Designing a nanobody against an Abi-like protein

The target is an Abi-like protein from Fusobacteriales, and the sequence used may be only one domain of it. Its binding site combines a helical stretch, including K16, L17, D20 and R21, with nearby strand residues and a loop bearing F51, N53, G54 and Q55.

Target sequence: MIMVRDEFLTFKEQVKLFKDRGMIITDEEKAEKVLQFINYYKLKECSLPYFKNGQYIQDITFDEILTRFYENKNLRINLLRLTEKVEISLKTKFSYLIGEKFGAYGYLDFYK

The binder is a 112-residue nanobody, numbered sequentially rather than by an antibody scheme.

Starting sequence: EVQLVESGGGLVQAGGSLRLSCVASGITSLSSNMAWYRQPPGNERDWVATIYEVGSDYADSVKGRFTVSRDNAKNTLYLQMNSLEPEDTATYYCWDLKRKIWGQGTLVTVSS

Predicted structure:
């Protein structure tokens, strides 16, 4: 169940709206099935760089937008993994430096 | 020959309302995709809103204040404009996305 502004749209209507906006969709049944698993608004967000004055430009296709969605998702997952590695490295280096300068218990005084 | 004729423009005070009409002649029905544009004095035409068979899109500057609609039995496209501001002063045009034709324009002047 997806609402677009003030109206509920079925999955068929969601596909039709993308097409009316000028998106190229060659396999409409596939697009309907995809929309059952991916939120319409998430795909629309991925499509915004190609949307101007109520119309999609550059002959953008549903499959291209779907690819962009998964690339953004994979990038987010990899950034979360990288951020975790950086956090661990910083905590480790900080703990080492505190231990080197203040002995084994200096770390505990710092975090009191 | 297909022609689009806008009407309903005029002088209105800030905060007021107007309803513009665009009537199609020479055809049995409006295209599924129709749009409103406006041209402020001395400026380029700016997109205002687009209506599709299902749904509509609006420029950020008019969201919540303007509503595009149509009456297929009368071959008429409407633009309801509420809470008008001096910045809305422009000549308003309807645009047929399929046929690529402009209307004549109707002038809207919003005074302080």
């Amino acid at each position: 169940m997806i609402m677009v502004r003030d109206e509920f749209l079925t999955f068929k209507e969601q596909v039709k709206l993308f097409k009316d906006r000028g998106m190229i969709i060659t396999d409409e049944e596939k697009a309907e099935k995809v929309l059952q698993f991916i939120n319409y608004y998430k795909l629309k967000e991925c499509s915004l760089p190609y949307f101007k004055n109520g119309q999609y430009i550059q002959d953008i296709t549903f499959d291209e937008i779907l690819t962009r969605f998964y690339e953004n998702k994979n990038l987010r997952i990899n950034l979360l993994r990288l951020t975790e590695k950086v956090e661990i490295s910083l905590k480790t280096k900080f703990s080492y430096l505190i231990g080197e300068k203040f002995g084994a218990y200096g770390y505990l005084d710092f975090y009191k | 020959e297909v022609q689009l004729v806008e009407s309903g423009g005029g002088l209105v005070q800030a905060g007021g309302s107007l309803r513009l009409s665009c009537v199609a002649s020479g055809i049995t029905s409006l295209s599924s995709n129709m749009a409103w544009y406006r041209q402020p004095p001395g400026n380029e035409r700016d997109w205002v809103a687009t209506i599709y068979e299902v749904g509509s899109d609006y420029a950020d500057s008019v969201k919540g204040r303007f509503t595009v609609s149509r009456d297929n039995a009368k071959n008429t496209l409407y633009l309801q404009m509420n809470s008008l501001e001096p910045e809305d002063t422009a000549t308003y045009y309807c645009w047929d996305l399929k046929r690529k034709i402009w209307g004549q324009g109707t002038l809207v002047t919003v005074s302080s």

At the outset, the binder's CDR1 and CDR2 loops meet the helix, while its framework W47 and CDR3 L97 lie against the target's loop. Each variant is compared with the parent, the best design so far. All structures and binding effects here are computed, and only experiments could confirm them.

Problem: The binder's K98, in CDR3, makes no lasting contact with the target. What does K98Y do?

Solution: It is predicted to weaken binding. The variant has no reliable docked position, so its contacts offer no explanation.

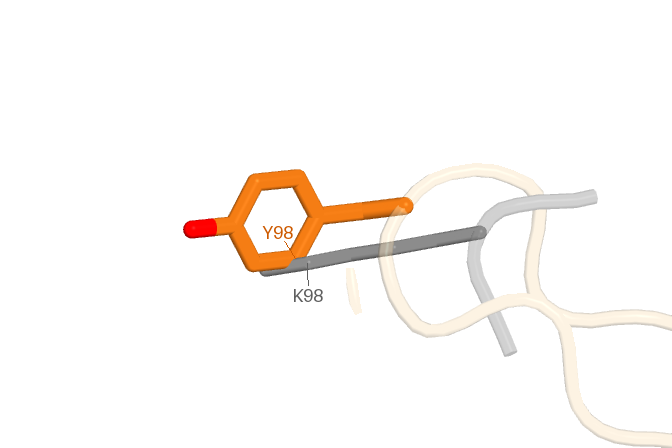
K98Y, with no target residue near enough to draw; close-ups show the old side chain in gray, the new in orange and target residues in blue. Each close-up shows one of several predicted models, with close polar atoms joined by dashes; the text follows the consensus of the predictions, so the two can differ.

Problem: In CDR2, D57 forms a salt bridge with target R21 and touches target F51. How does D57W fare?

Solution: A much weaker binder is expected, with no dependable binding mode. Tryptophan cannot pair with arginine's charge as aspartate does, and its bulk may crowd the site.

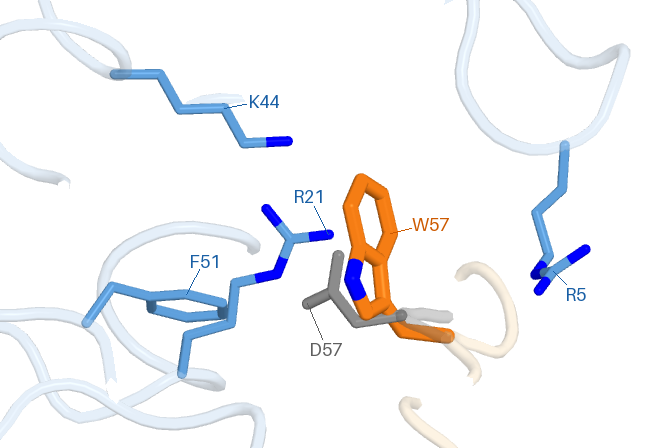
D57W with target R5, R21, K44 and F51.

Problem: N33 in CDR1 hydrogen-bonds to the backbone of target D20. E53 in CDR2 forms a salt bridge with target K16 but sits near the like charge of D20. What follows from N33S with E53F?

Solution: The pair is predicted to strengthen binding and becomes the parent. The nanobody shifts, and S33 keeps the backbone bond. F53 lies against target E13, K16, L17 and D20, and its backbone bonds to D20. Binder S32 also gains a hydrogen bond to D20, while binder Y52 and V54 reach target G54 and L9, respectively. Trading charge repulsion for a broad nonpolar contact may outweigh the lost salt bridge, though neither substitution can be credited alone.

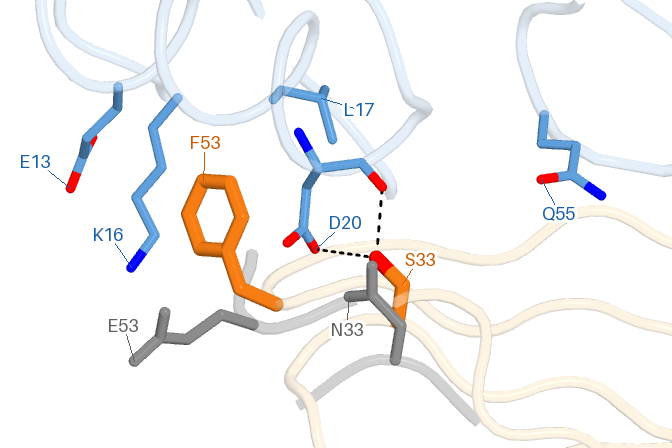
N33S and E53F with target E13, K16, L17, D20 and Q55.

Problem: K98 still has no steady partner on the target. What does K98Y do in this parent?

Solution: Here it is predicted to boost binding, and it is carried forward. Y98 rests against target K19 and D20, hydrogen-bonding to both backbones and to the D20 side chain. Binder S32 gains a bond to target K16 and F53 reaches target L9, although the Y52 ring eases away from target G54 and the F53 ring from D20. The earlier shift probably brought the helix within tyrosine's reach, showing how a substitution can depend on its background.

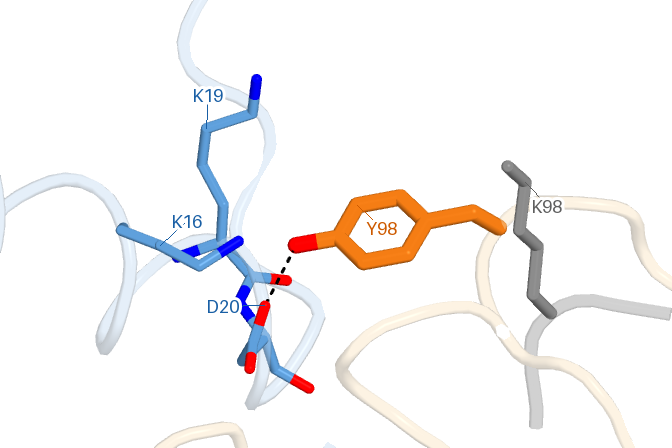
K98Y with target K16, K19 and D20.

Problem: Y52 in CDR2 lies across target L17, D20 and R21 and hydrogen-bonds to the backbone of target G54. What is the effect of Y52T?

Solution: Predicted binding weakens sharply, and no convincing complex emerges. Threonine has a hydroxyl but is probably too short to span helix and loop.

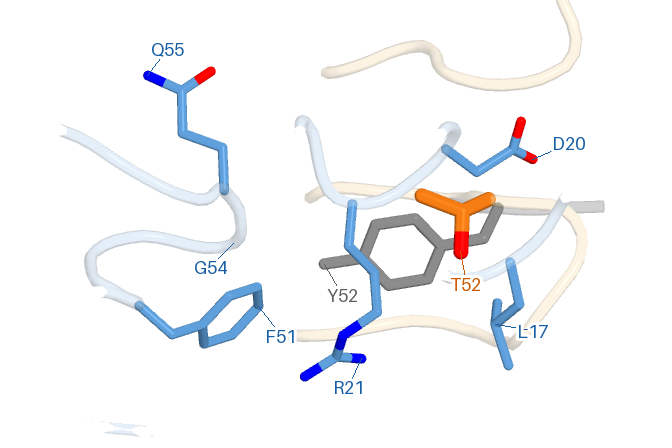
Y52T, laid onto the earlier design's pose, with target L17, D20, R21, F51, G54 and Q55.

Problem: With Y52 again bridging the target's helix and loop, how does Y52L compare?

Solution: This variant is also expected to bind far more weakly, and its placement is uncertain. Leucine supplies nonpolar bulk but lacks the flat ring and hydroxyl, suggesting that hydrophobicity alone is not enough.

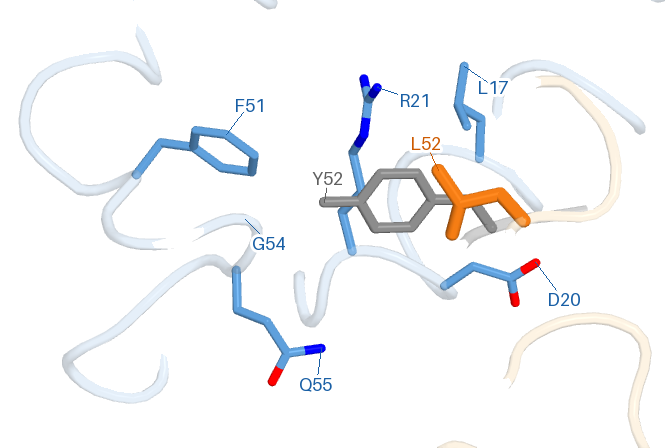
Y52L with target L17, D20, R21, F51, G54 and Q55.

Problem: In CDR1, S32 hydrogen-bonds to target K16 and D20, while S33 touches D20 and bonds to its backbone. What happens with S32R and S33N together?

Solution: They are predicted to diminish binding greatly, leaving no trustworthy pose. Larger side chains may fit poorly so near the helix, but this variant cannot separate their effects.

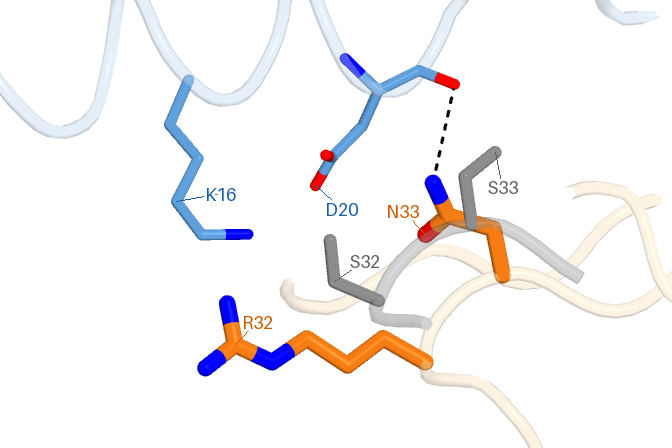
S32R and S33N with target K16 and D20.

Problem: The binder's F53 contacts target L9, E13, K16 and L17, and its backbone bonds to D20. What does F53Y change?

Solution: The variant is expected to be a much weaker binder and does not dock reliably. The added hydroxyl may be hard to accommodate near the target's leucines.

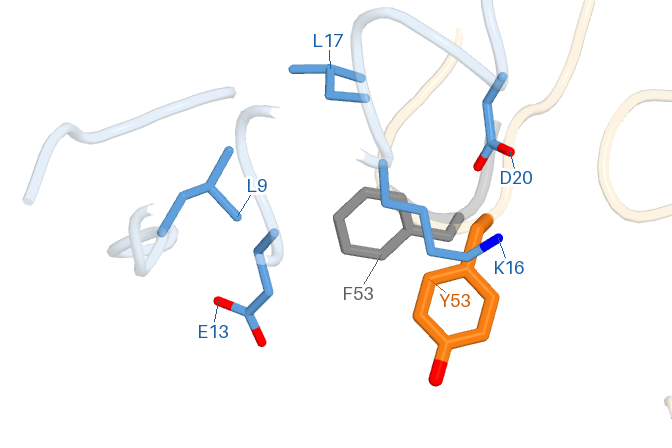
F53Y with target L9, E13, K16, L17 and D20.

Problem: The binder's S32 bonds to both K16 and D20 of the target. What does S32R do alone?

Solution: It is predicted to weaken binding severely, with no settled pose, so S33N is not needed for such a loss. Arginine could pair with D20, but it would also bring bulk and positive charge close to K16.

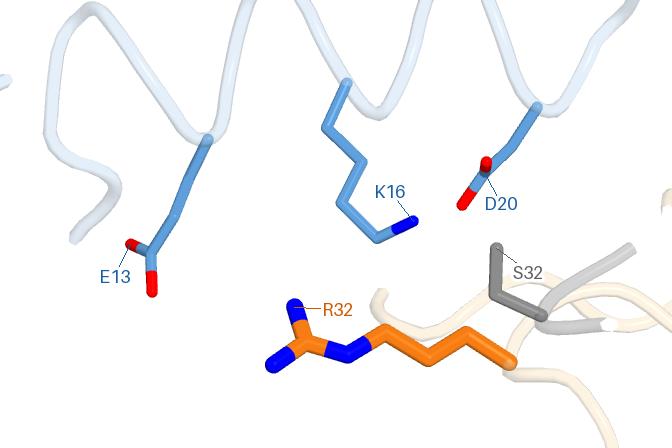
S32R with target E13, K16 and D20.

Problem: Binder Y52 spans the target's helix and loop, and F53 covers the patch around target L17. How do Y52H and F53Y fare together?

Solution: Predicted binding falls steeply, and the complex is poorly defined. Histidine is shorter and more polar than tyrosine, but F53Y alone already causes a large drop, so the share due to Y52H is unknown.

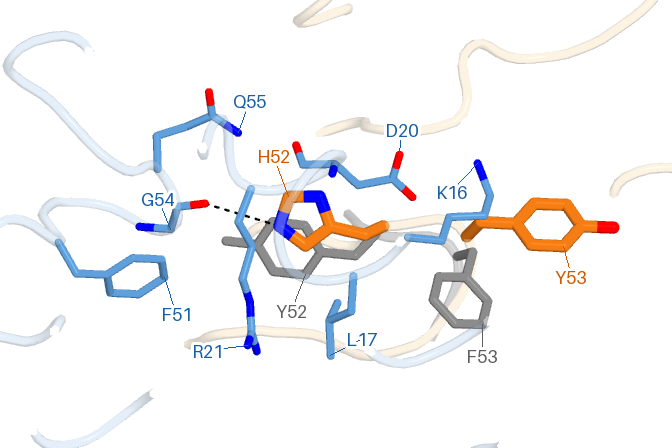
Y52H and F53Y with target K16, L17, D20, R21, F51, G54 and Q55.

Problem: T50 in CDR2 only grazes target N53 and G54. What comes of T50Q?

Solution: Predicted binding is essentially unchanged, and the parent stays. Q50 meets target G54 and Q55 and hydrogen-bonds to Q55, as does binder Y37. Meanwhile, binder V54 loses contact with target L9 and L17, so gains at the loop may be cancelled by losses elsewhere.

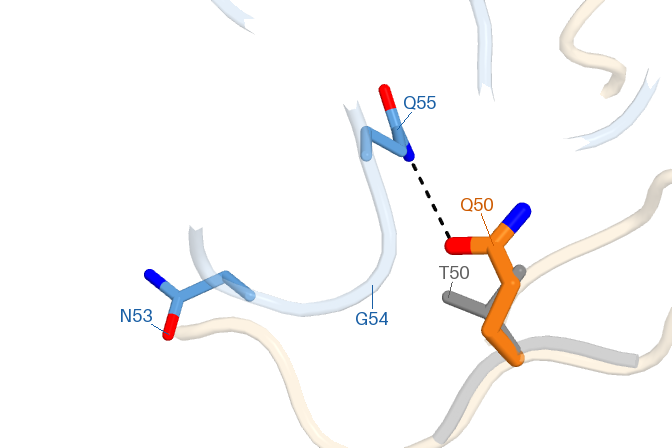
T50Q with target N53, G54 and Q55.

Problem: L97 in CDR3 now touches target D20 and Q55. What is the result of L97N?

Solution: A stronger binder is expected, and this becomes the parent. N97 keeps only the Q55 contact, so the contacts do not explain the gain. A polar amide may simply suit these polar surroundings better than leucine.

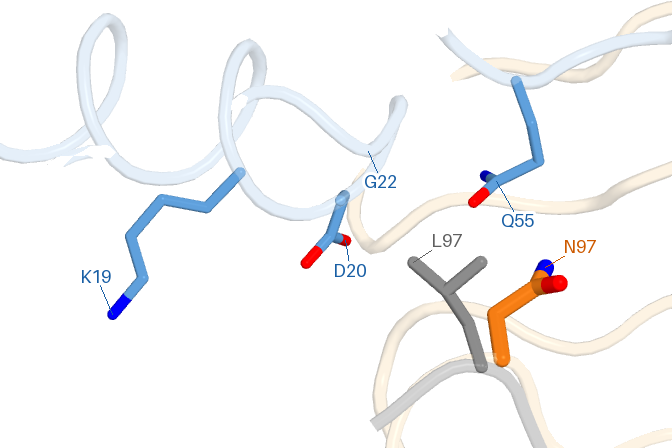
L97N with target K19, D20, G22 and Q55.

Problem: The binder's N97 rests against target Q55. What does N97G do?

Solution: It is predicted to diminish binding markedly, and no clear binding mode remains. Glycine removes the side chain that meets Q55 and may make CDR3 too flexible.

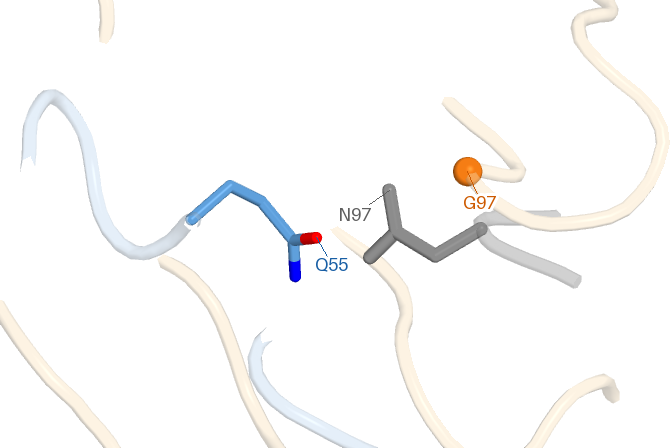
N97G with target Q55.

Problem: Binder Y52 contacts target L17, D20, R21 and G54, bonding to the G54 backbone, while F53 covers target L9, E13, K16 and L17. What about Y52F with F53L?

Solution: The pair is expected to bind far more weakly, with no credible docking. One substitution removes a hydroxyl and the other an aromatic ring, and either or both could be responsible.

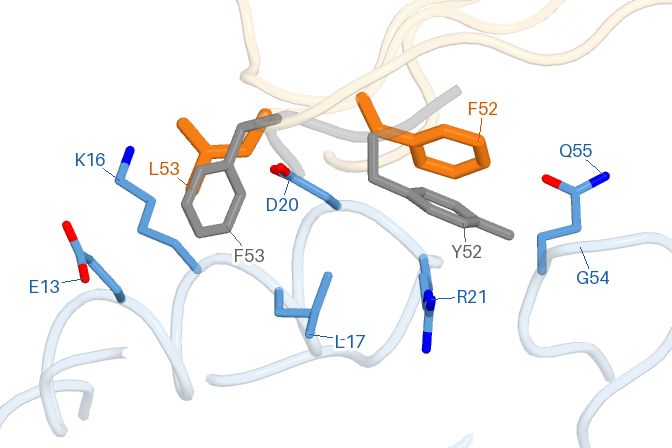
Y52F and F53L with target E13, K16, L17, D20, R21, G54 and Q55.

Problem: Binder T50 skims the target's loop, while Y98 touches target D20 and bonds to its side chain and backbone. How do T50F and Y98R perform?

Solution: Together they are predicted to weaken binding. F50 lies against target G54 and Q55, but R98 finds no steady partner. Binder N97 trades its packing against Q55 for a hydrogen bond, and binder W47 loses a bond to the backbone of target N53. Losing tyrosine's hold on D20 is a plausible cause, although T50F may contribute.

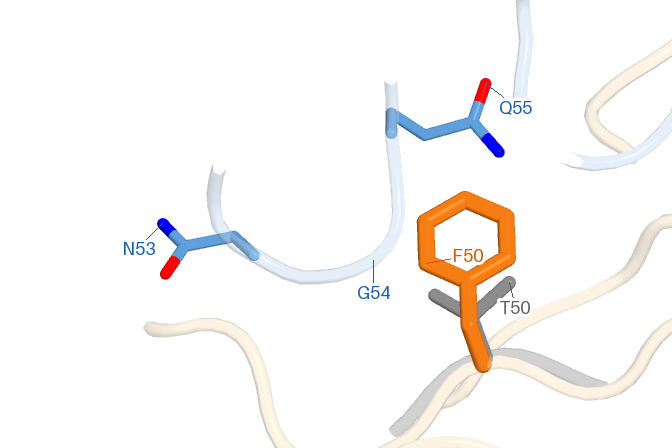
T50F with target N53, G54 and Q55.

Problem: Binder S32 bonds to target K16 and D20, and N97 touches target Q55. What do S32R and N97M bring?

Solution: A large loss of binding is predicted. R32 forms a salt bridge with D20 but presses against the like-charged K16, while M97 keeps the Q55 contact. Binder S33, F53 and Y98 each lose an interaction with D20. As with S32R alone, arginine seems disruptive, while the effect of methionine remains unresolved.

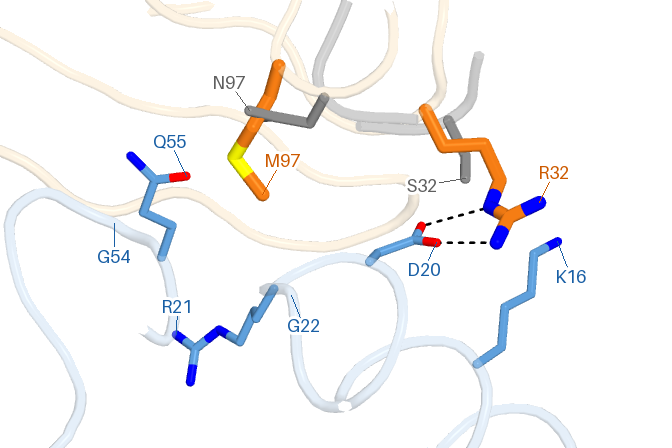
S32R and N97M with target K16, D20, R21, G22, G54 and Q55.

Problem: Binder F53 still lies against target L9, E13, K16 and L17. How does F53Y fare in the parent carrying N97?

Solution: It is again predicted to diminish binding, though less drastically. Y53 keeps its contacts with E13 and K16 and its backbone bond to D20, but loses both leucines. This supports the idea that the hydroxyl is unwelcome on that nonpolar patch.

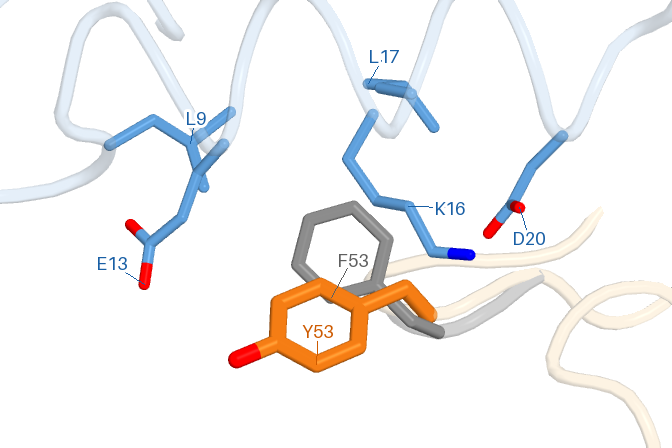
F53Y with target L9, E13, K16, L17 and D20.

Problem: With binder S32 hydrogen-bonded to target K16 and D20, what does S32P do?

Solution: The variant is expected to be a far weaker binder, and its position on the target is unresolved. Proline has neither a hydroxyl nor a backbone hydrogen to donate, and its rigid ring may distort CDR1.

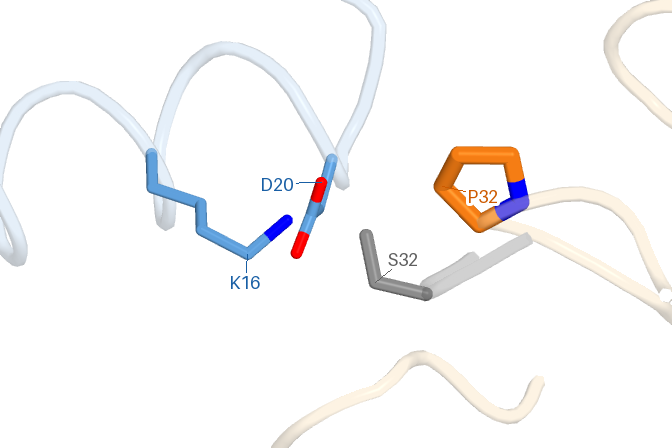
S32P with target K16 and D20.

The best design overall carries N33S, E53F, L97N and K98Y. It has a confidently modelled interface and is predicted to bind much more strongly than the starting nanobody.

Final sequence: EVQLVESGGGLVQAGGSLRLSCVASGITSLSSSMAWYRQPPGNERDWVATIYFVGSDYADSVKGRFTVSRDNAKNTLYLQMNSLEPEDTATYYCWDNYRKIWGQGTLVTVSS

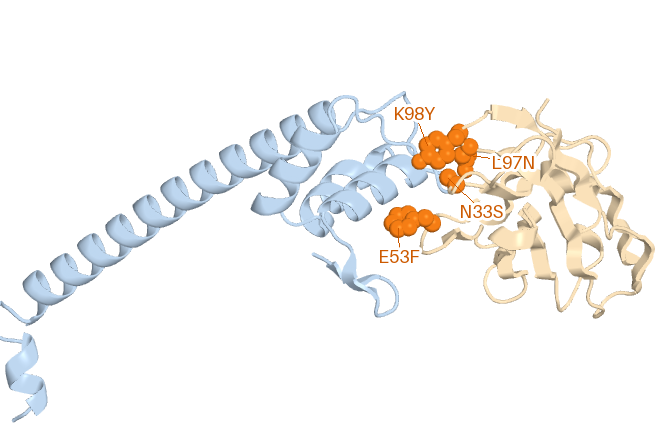
The whole final complex, with the target in pale blue, the binder in pale orange and side chains that differ from the start as orange spheres.

The predictions favor a binder that surrounds target D20 with neutral hydrogen-bonding groups: small serines at 32 and 33, the backbone at 53 and a tyrosine at 98, which helps only after the changes at 33 and 53. They favor phenylalanine at 53, alongside V54, over the target's L9 and L17, and tyrosine at 52 to bridge helix and loop. Aspartate at 57 pairs with target R21, while binder W47 and a modest polar side chain at 97 meet the target's loop.

The predictions disfavor arginine or proline at 32, shorter replacements for Y52, an added hydroxyl at 53, tryptophan at 57 and glycine at 97. Extra contacts from position 50 bring no predicted gain in the variants tried, as they come with the loss of contacts elsewhere.